Side-chain swaps in a nanobody against a Ligilactobacillus single-stranded DNA-binding protein

The starting design is a 120-residue nanobody set against a single-stranded DNA-binding protein from Ligilactobacillus. All structures and binding outcomes here are computed, not measured. Residues are numbered sequentially along each chain, not by an antibody convention.

Target: MNQFAGIGRLTKDVQIRQTSSGKSVGSFTLAINGYNDHTDFIRCQIWDKRADNLAKFTHKGSQIGVTGRINTGSYQDRDGKTVYTTDVVVGQFDLLDPKQDKPDPYNQQNVDDGGVNGPQTDDGQQIDIQDDDLPF

Starting nanobody: QVQLQESGGGLVQAGGSLRLSCAASGSSRIMLYMGWYRQAPGKQRELVAHSYSNGYTGYADSVKGRFTISRDNAKNTVYLQMNSLKPEDTAVYYCNAALLNANNEADEYWGQGTQVTVSS

Predicted structure:
Amino acid sequence: MNQFAGIGRLTKDVQIRQTSSGKSVGSFTLAINGYNDHTDFIRCQIWDKRADNLAKFTHKGSQIGVTGRINTGSYQDRDGKTVYTTDVVVGQFDLLDPKQDKPDPYNQQNVDDGGVNGPQTDDGQQIDIQDDDLPF
Amino acid sequence: QVQLQESGGGLVQAGGSLRLSCAASGSSRIMLYMGWYRQAPGKQRELVAHSYSNGYTGYADSVKGRFTISRDNAKNTVYLQMNSLKPEDTAVYYCNAALLNANNEADEYWGQGTQVTVSS
């Protein structure tokens, strides 16, 4: 069995490159918070249409769930030293950020005169207590 | 079938303002991505501004501080408030919206475009 599963945030936007055969490959690092304020930084690869889609639907700081397999490799550097690599090859991802409206100073959907964003019982128009992108 | 309905384009003098709207109909799902692109004659289509359903927004450098994107997830509608318009903002503006299914496959939709013309 070779299986990775994790939830974390992108440390930067997904970096898309094309191979010589025209396939998309995306590279990103997933920051996974652990016990005692420890953070693990997991290098990930994603291929083809999934790479393009992940890059479109995410940004730096996006919270995602990832499943895939661990891929190891090695190469010789310029000095002949063997460098070992460990990456997650992503098979599936889930977008985990909660949905929120961005306030519109020119839209009257809340109130006229830019009035008060009152407490809400639903997702949608929440007051300031929801403005920190509650990833929980 | 999802359809995008754009409105708000037109002719305006330099320094003026316009507000674009784009509503996605034909789906009960909130669009995960909604954005505005523009294309001037002889140029490639470029991103102007985009909005994610989580409230994150991004802007092209050429419009930062002048344009504001916002969205109403309940109406599946994105807005672009364009202030301090310049002749170089003249283009056809296209709404783009997208969903992602459980297999990480994207469904992407484009509007027909609305002309924005900024006169000197």
């Amino acid at each position: 069995m070779n299986q990775f599963a994790g939830i974390g945030r992108l440390t930067k936007d997904v970096q898309i490159r094309q191979t010589s055969s025209g396939k998309s490959v995306g590279s990103f690092t997933l920051a996974i918070n652990g016990y005692n304020d420890h953070t693990d930084f997991i290098r990930c690869q994603i291929w083809d249409k999934r790479a393009d889609n992940l890059a479109k639907f995410t940004h730096k700081g996006s919270q995602i769930g990832v499943t895939g397999r661990i891929n190891t490799g090695s190469y010789q550097d310029r000095d002949g030293k063997t460098v070992y690599t460990t990456d997650v090859v992503v098979g599936q991802f889930d977008l985990l950020d909660p949905k929120q409206d961005k306030p519109d100073p020119y839209n009257q959907q809340n109130v006229d005169d830019g009035g008060v964003n009152g407490p809400q019982t639903d997702d949608g128009q929440q007051i300031d207590i929801q403005d920190d992108d509650l990833p929980f | 079938q999802v359809q995008l309905q754009e409105s708000g384009g037109g002719l305006v003098q330099a320094g003026g303002s316009l507000r674009l709207s784009c509503a996605a109909s034909g789906s009960s799902r909130i669009m995960l991505y909604m954005g505005w692109y523009r294309q001037a004659p002889g140029k490639q289509r470029e991103l102007v501004a985009h909005s994610y359903s989580n409230g994150y927004t991004g802007y092209a450098d050429s419009v930062k501080g002048r344009f504001t994107i916002s969205r109403d997830n309940a109406k599946n509608t994105v807005y672009l408030q364009m202030n301090s318009l310049k002749p170089e903002d003249t283009a056809v503006y296209y709404c783009n919206a997208a969903l992602l299914n459980a297999n990480n496959e994207a469904d992407e939709y484009w509007g027909q475009g609305t002309q924005v013309t900024v006169s000197s």

The nanobody's three binding loops, CDR1 to CDR3, gather around the target's helical Phe57, which meets binder residues Leu32, Tyr33, Tyr52, Ala98, Leu100 and Ala106. On one side, CDR2 reaches target loops at His59, Asp97 and Gln100. On the other, CDR3 meets the target's Arg50, Asn53, Lys56, Phe93 and Leu95. Each variant is compared with the reference, the best design up to that point.

1. Could alanine in place of the binder's Asn54 boost predicted affinity for the target? Result: No, it is predicted to reduce binding by a large margin. In CDR2, Asn54 hydrogen-bonds to the target's His59 and Asp97 and rests against the latter. Alanine has no side-chain group to make those bonds, and the variant finds no reliable docking position, which suggests that they help anchor the complex. Asn54 stays.

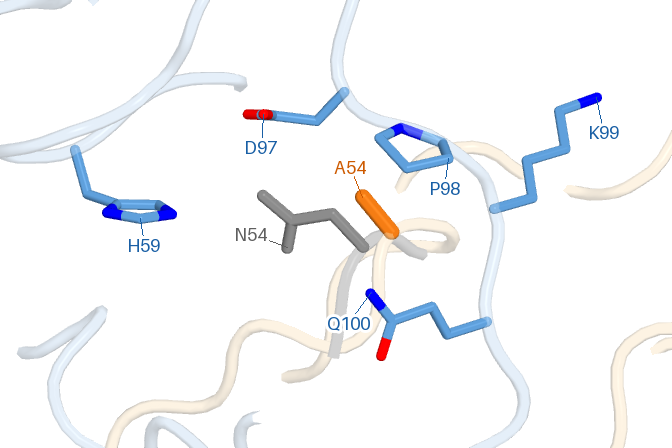
Alanine in place of Asn54 near the target's His59, Asp97 and Gln100, with the old side chain gray, the new one orange and target residues blue. Only one of the repeated predictions is pictured each time, with dashes for its possible hydrogen bonds; the discussion ignores those that don't recur across predictions.

2. What is the binding consequence of histidine in place of the binder's Tyr59? Result: Enhanced binding is predicted. Neither side chain makes lasting contact with the target from this CDR2 position. The nanobody settles differently, but direct contacts do not explain the gain. This variant becomes the reference.

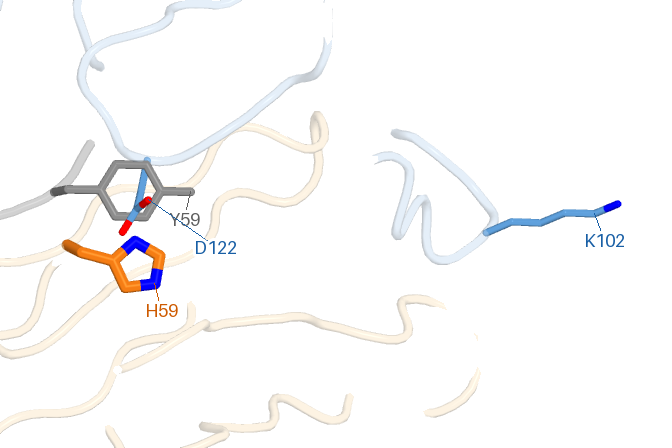
Histidine in place of Tyr59, shown with the target's Lys102 and Asp122.

3. Does leucine in place of the binder's Tyr52 help or hurt? Result: It helps, by prediction. The CDR2 tyrosine hydrogen-bonds to the backbone of the target's Lys56 and Thr58 and lies against Phe57, Thr58 and His59. Leucine keeps only the packing with Phe57 and Thr58, in an adjusted pose. A more compact hydrophobic group may fit well enough to outweigh the lost bonds. Leu52 joins the reference.

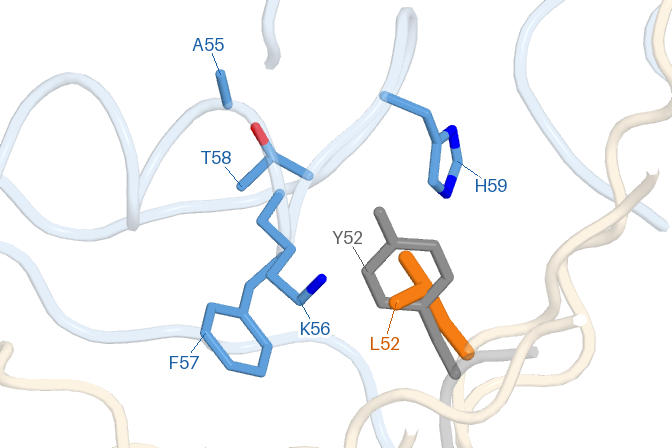
Leucine in place of Tyr52, beside the target's Lys56, Phe57, Thr58 and His59.

4. What consequence does histidine in place of the binder's Glu105 have for binding? Result: Little; predicted binding is essentially unchanged. Both side chains only graze the target's Asn53 from CDR3, so the negative charge seems to contribute little. The pose moves and the binder's Leu100 loses touch with Asn53, at no evident cost. The reference keeps Glu105.

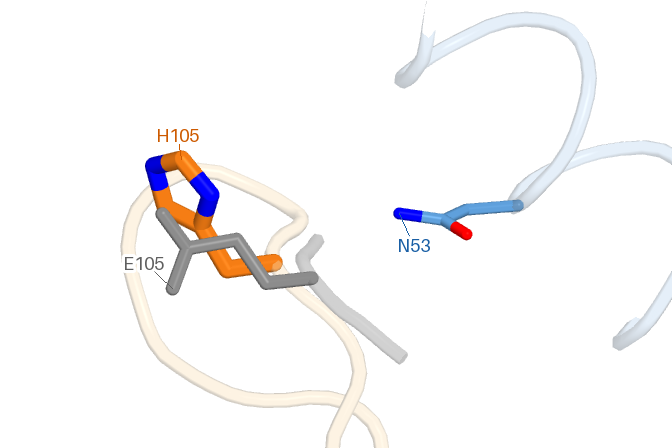
Histidine in place of Glu105, near the target's Asn53.

5. How does tyrosine in place of the binder's Asp107 alter recognition of the target? Result: Modelled recognition is about the same. Although the nanobody shifts, neither residue engages the target consistently, so a large ring at this CDR3 position apparently has nothing to rest on. The swap is not kept.

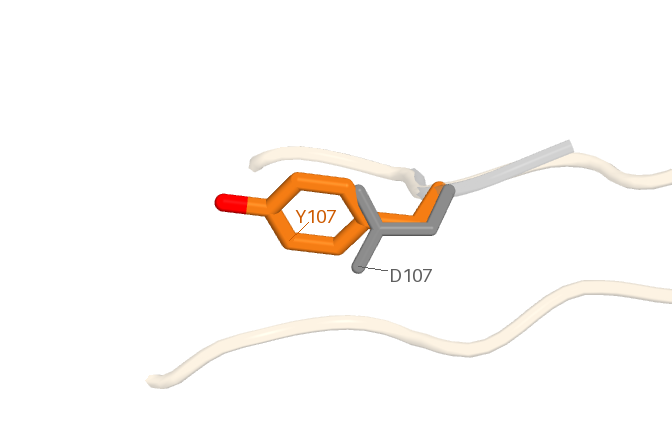
Tyrosine in place of Asp107, with no target residue close enough to be drawn.

6. Could alanine in place of the binder's Leu52 boost predicted affinity? Result: No, it is expected to reduce binding. Leucine's packing against the target's Phe57 and Thr58 disappears. As the pose changes, the binder's Ala102 gains a backbone hydrogen bond to the target's Gln92, but Asn54 loses its bond to the target's His59. Position 52 thus seems to need enough bulk to reach the surface, though less than tyrosine supplies. Leu52 stays.

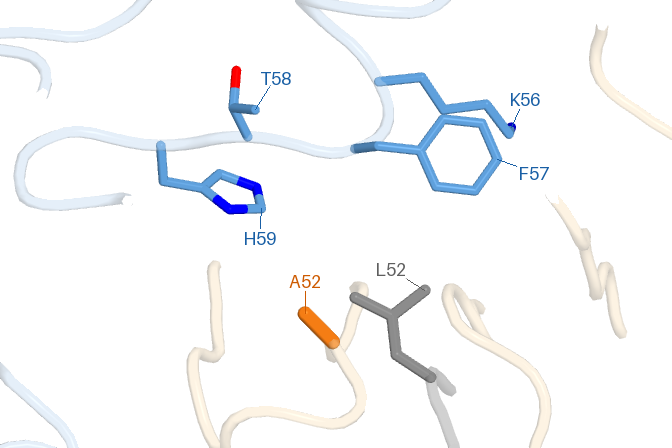
Alanine in place of Leu52, beside the target's Phe57 and Thr58.

7. What is the binding consequence of glutamine in place of the binder's Leu32? Result: Enhanced binding is predicted. Both CDR1 side chains lie against the target's Phe57, and the pose shifts. Glutamine may offer its carbon stem to the ring while its amide faces water, but no new contact accounts for the improvement. Gln32 is carried forward in the reference.

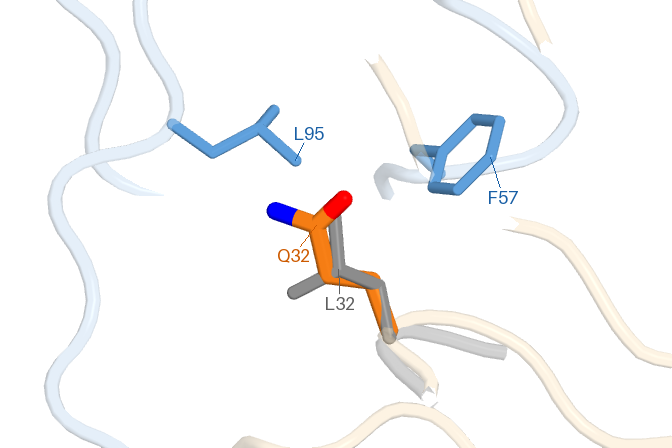
Glutamine in place of Leu32, near the target's Phe57 and Leu95.

8. Does tyrosine in place of the binder's Glu105 help or hurt? Result: Neither, by prediction. Where glutamate brushes the target's Asn53, tyrosine leans on Lys49, as an aromatic ring can along a lysine's carbon chain. Meanwhile the binder's Leu100 again parts from Asn53. As with histidine, this peripheral position appears tolerant without offering a gain. Glu105 stays.

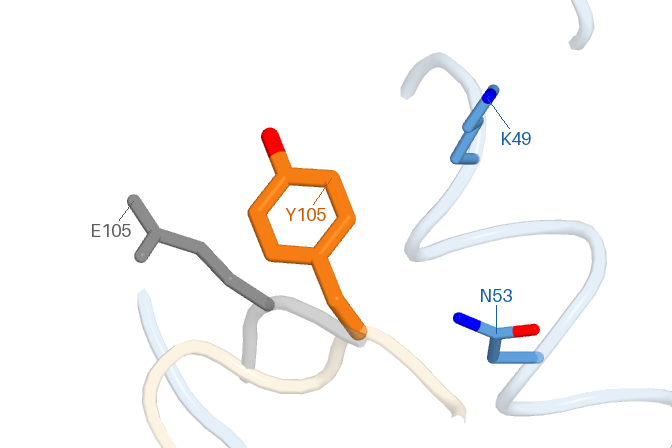
Tyrosine in place of Glu105, near the target's Lys49 and Asn53.

9. What consequence does asparagine in place of the binder's Leu99 have for binding? Result: Computed binding is essentially unchanged. The pose moves, yet both CDR3 side chains only skim the target's Phe57. So marginal a contact probably depends little on whether the residue is hydrophobic or polar. The reference keeps Leu99.

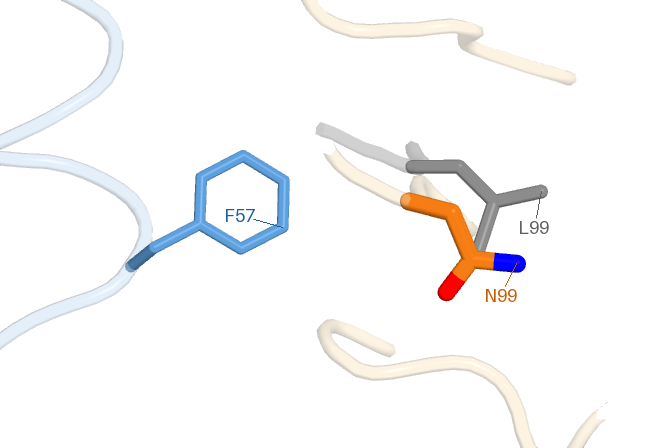
Asparagine in place of Leu99, near the target's Phe57.

10. How does methionine in place of the binder's Asn54 alter recognition? Result: Modelled recognition worsens. In a shifted pose, methionine presses against the target's His59 and Asp97 but makes neither of asparagine's hydrogen bonds. Filling the space seems to be no substitute for pairing with these polar groups. The swap is dropped.

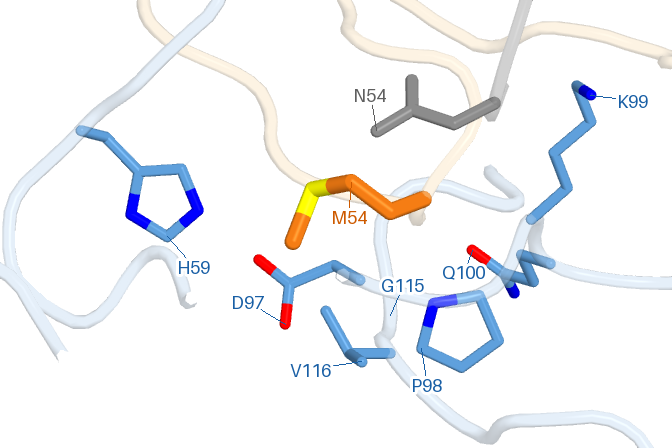
Methionine in place of Asn54, among the target's His59, Asp97, Pro98 and Gln100.

11. Could aspartate in place of the binder's Asn104 boost predicted affinity? Result: No, it is predicted to reduce binding. In CDR3, Asn104 sits against the target's Arg50 and Phe93, hydrogen-bonds to the backbone of Phe93, and uses its own backbone to bond to Asn53. Aspartate keeps all this and adds a salt bridge to Arg50 and packing with Gln92, while the pose shifts and the binder's Leu100 leaves Asn53. That loss is tolerated in the variants at 105, so the contacts give no clear cause; partly burying a charge may cost more than the bridge repays. Asn104 stays.

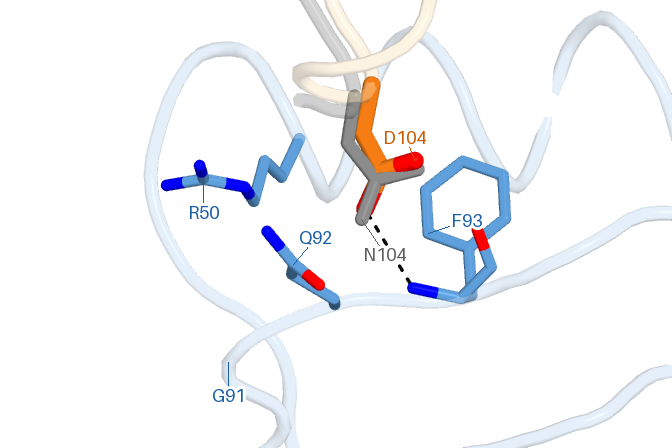
Aspartate in place of Asn104, beside the target's Arg50, Gln92 and Phe93.

12. What is the binding consequence of lysine in place of the binder's Asn54? Result: Reduced binding is predicted. Lysine rests on the target's Asp97 without forming a salt bridge, and both of asparagine's hydrogen bonds vanish. In the altered pose, its backbone bonds to the target's Gln100, but the binder's Ser53 loses its own backbone bond there, and Ile30 comes away from the target's Lys99. As with alanine and methionine, the missing amide is the likely problem. Asn54 remains.

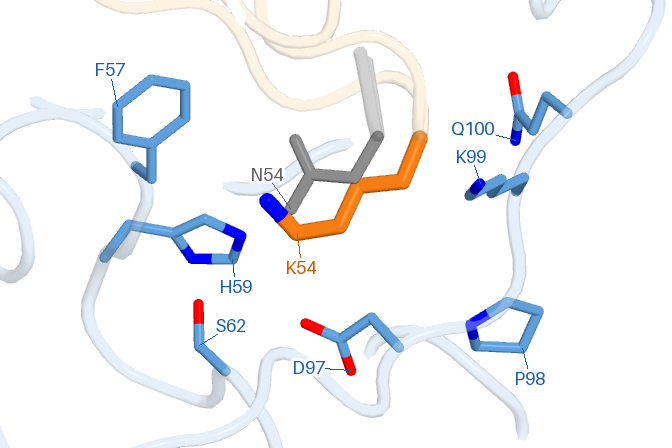
Lysine in place of Asn54, among the target's His59, Asp97, Lys99 and Gln100.

13. Does histidine in place of the binder's Tyr56 help or hurt? Result: Neither, by prediction. The CDR2 tyrosine lies against the target's His59 and Gly115, while histidine meets only His59. A smaller ring appears to suffice, and the Gly115 contact looks dispensable. The reference keeps Tyr56.

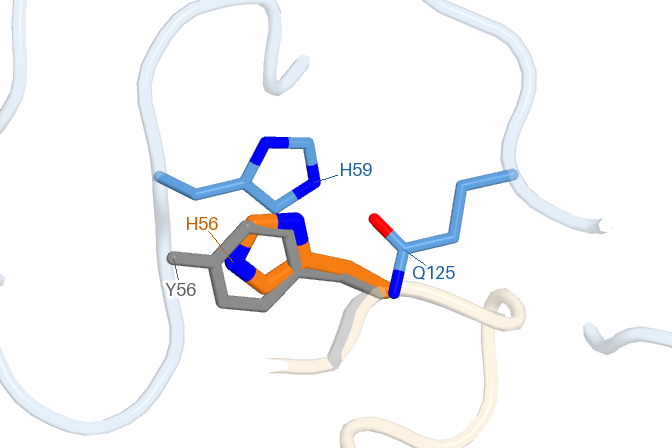
Histidine in place of Tyr56, with the target's His59 and Gln125 and the old binder laid onto the new pose.

14. What consequence does aspartate in place of the binder's Glu108 have for binding? Result: Predicted binding becomes weaker. Both acids form a salt bridge from CDR3 to the target's Lys56, so the contacts alone do not explain the decline. Aspartate is one carbon shorter and may reach the lysine with poorer geometry. Glu108 stays.

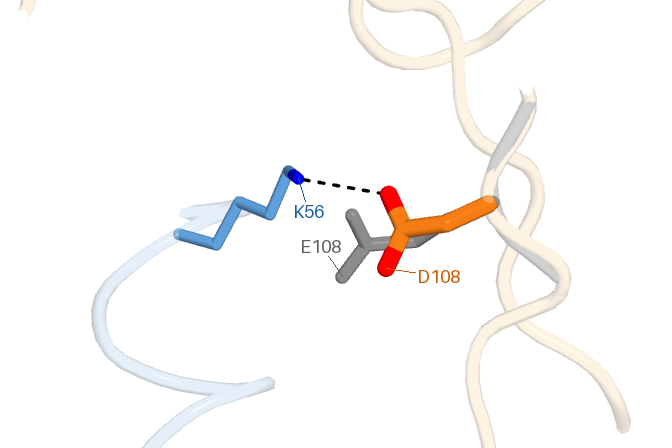
Aspartate in place of Glu108, by the target's Lys56, with the old binder laid onto the new pose.

15. How does threonine in place of the binder's Tyr56 alter recognition? Result: Modelled recognition worsens. Threonine still touches the target's His59 but gives up Gly115, and the pose shifts. Since histidine loses Gly115 without penalty, the likelier cause is that a short, branched side chain covers the target's His59 less well than a flat ring. The swap is dropped.

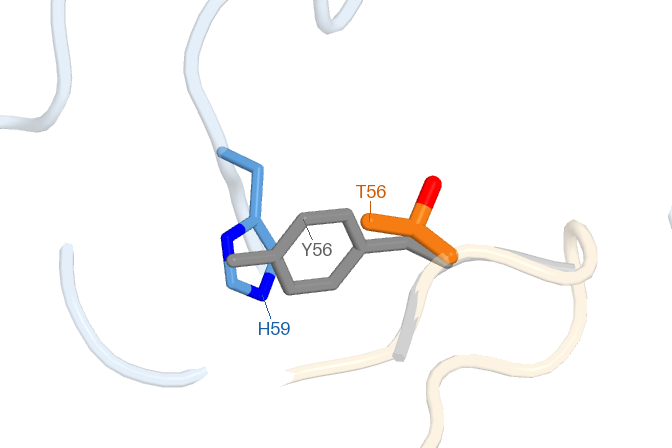
Threonine in place of Tyr56, by the target's His59, with the old binder laid onto the new pose.

16. Could glycine in place of the binder's Asn104 boost predicted affinity? Result: No, it is expected to reduce binding. Only the backbone bond to the target's Asn53 survives; the packing against Arg50 and Phe93 and the bond to Phe93's backbone are gone. The pose moves, and the binder's Leu100 slips off Asn53. Together with the aspartate variant, this suggests a site suited to a neutral polar side chain. Asn104 stays.

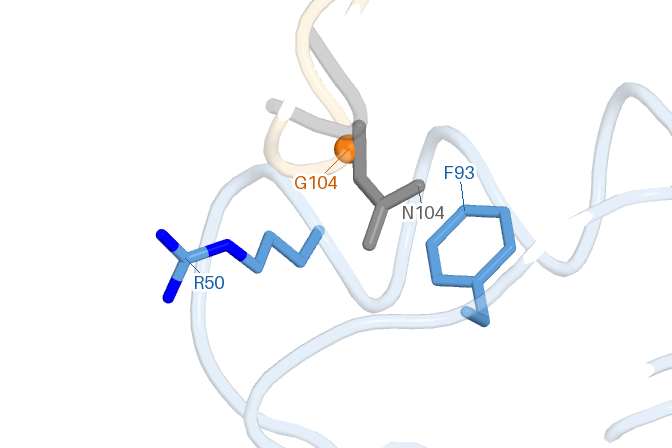
Glycine in place of Asn104, near the target's Arg50 and Phe93, with the old binder laid onto the new pose.

The best design overall is variant 7, which carries histidine in place of Tyr59, leucine in place of Tyr52 and glutamine in place of Leu32. It is predicted to bind far better than the starting design, with a confidently modelled interface.

Final nanobody: QVQLQESGGGLVQAGGSLRLSCAASGSSRIMQYMGWYRQAPGKQRELVAHSLSNGYTGHADSVKGRFTISRDNAKNTVYLQMNSLKPEDTAVYYCNAALLNANNEADEYWGQGTQVTVSS

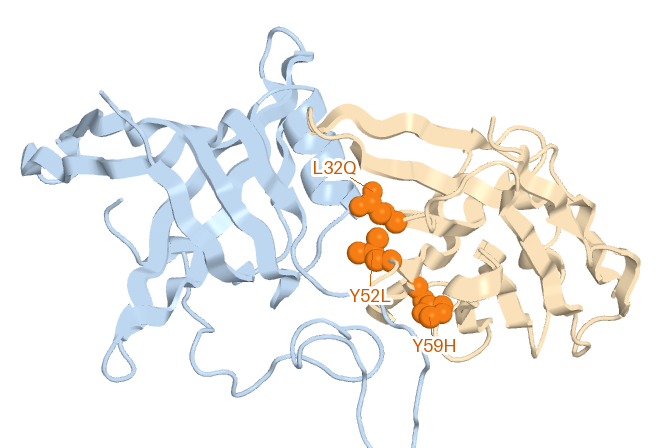
The whole final complex, with the target pale blue, the binder pale orange and the side chains that differ from the start as orange spheres.

What does this target want from a binder? The predictions favor close packing around the target's Phe57, flanked by well-matched polar contacts. At binder position 52 they favor leucine, a medium hydrophobic side chain, over tyrosine or alanine, and at 32, glutamine over leucine. The binder's Tyr33, Ala98, Leu100 and Ala106 complete this patch, though no variant tests them.

On the flanks, they favor asparagine at binder position 54 to bond with the target's His59 and Asp97, and asparagine at 104 against the target's Arg50 and Phe93. Position 56 does best with a ring against the target's His59, and 108 with glutamate's longer reach to Lys56. Histidine is preferred to tyrosine at binder position 59, for reasons the contacts leave open, while the swaps tried at 99, 105 and 107 make little difference.

The changes to avoid, by these predictions, are giving up the amide at 54 or 104, even for a charge opposite to a nearby target residue, and cutting back to alanine at 52, threonine at 56 or aspartate at 108.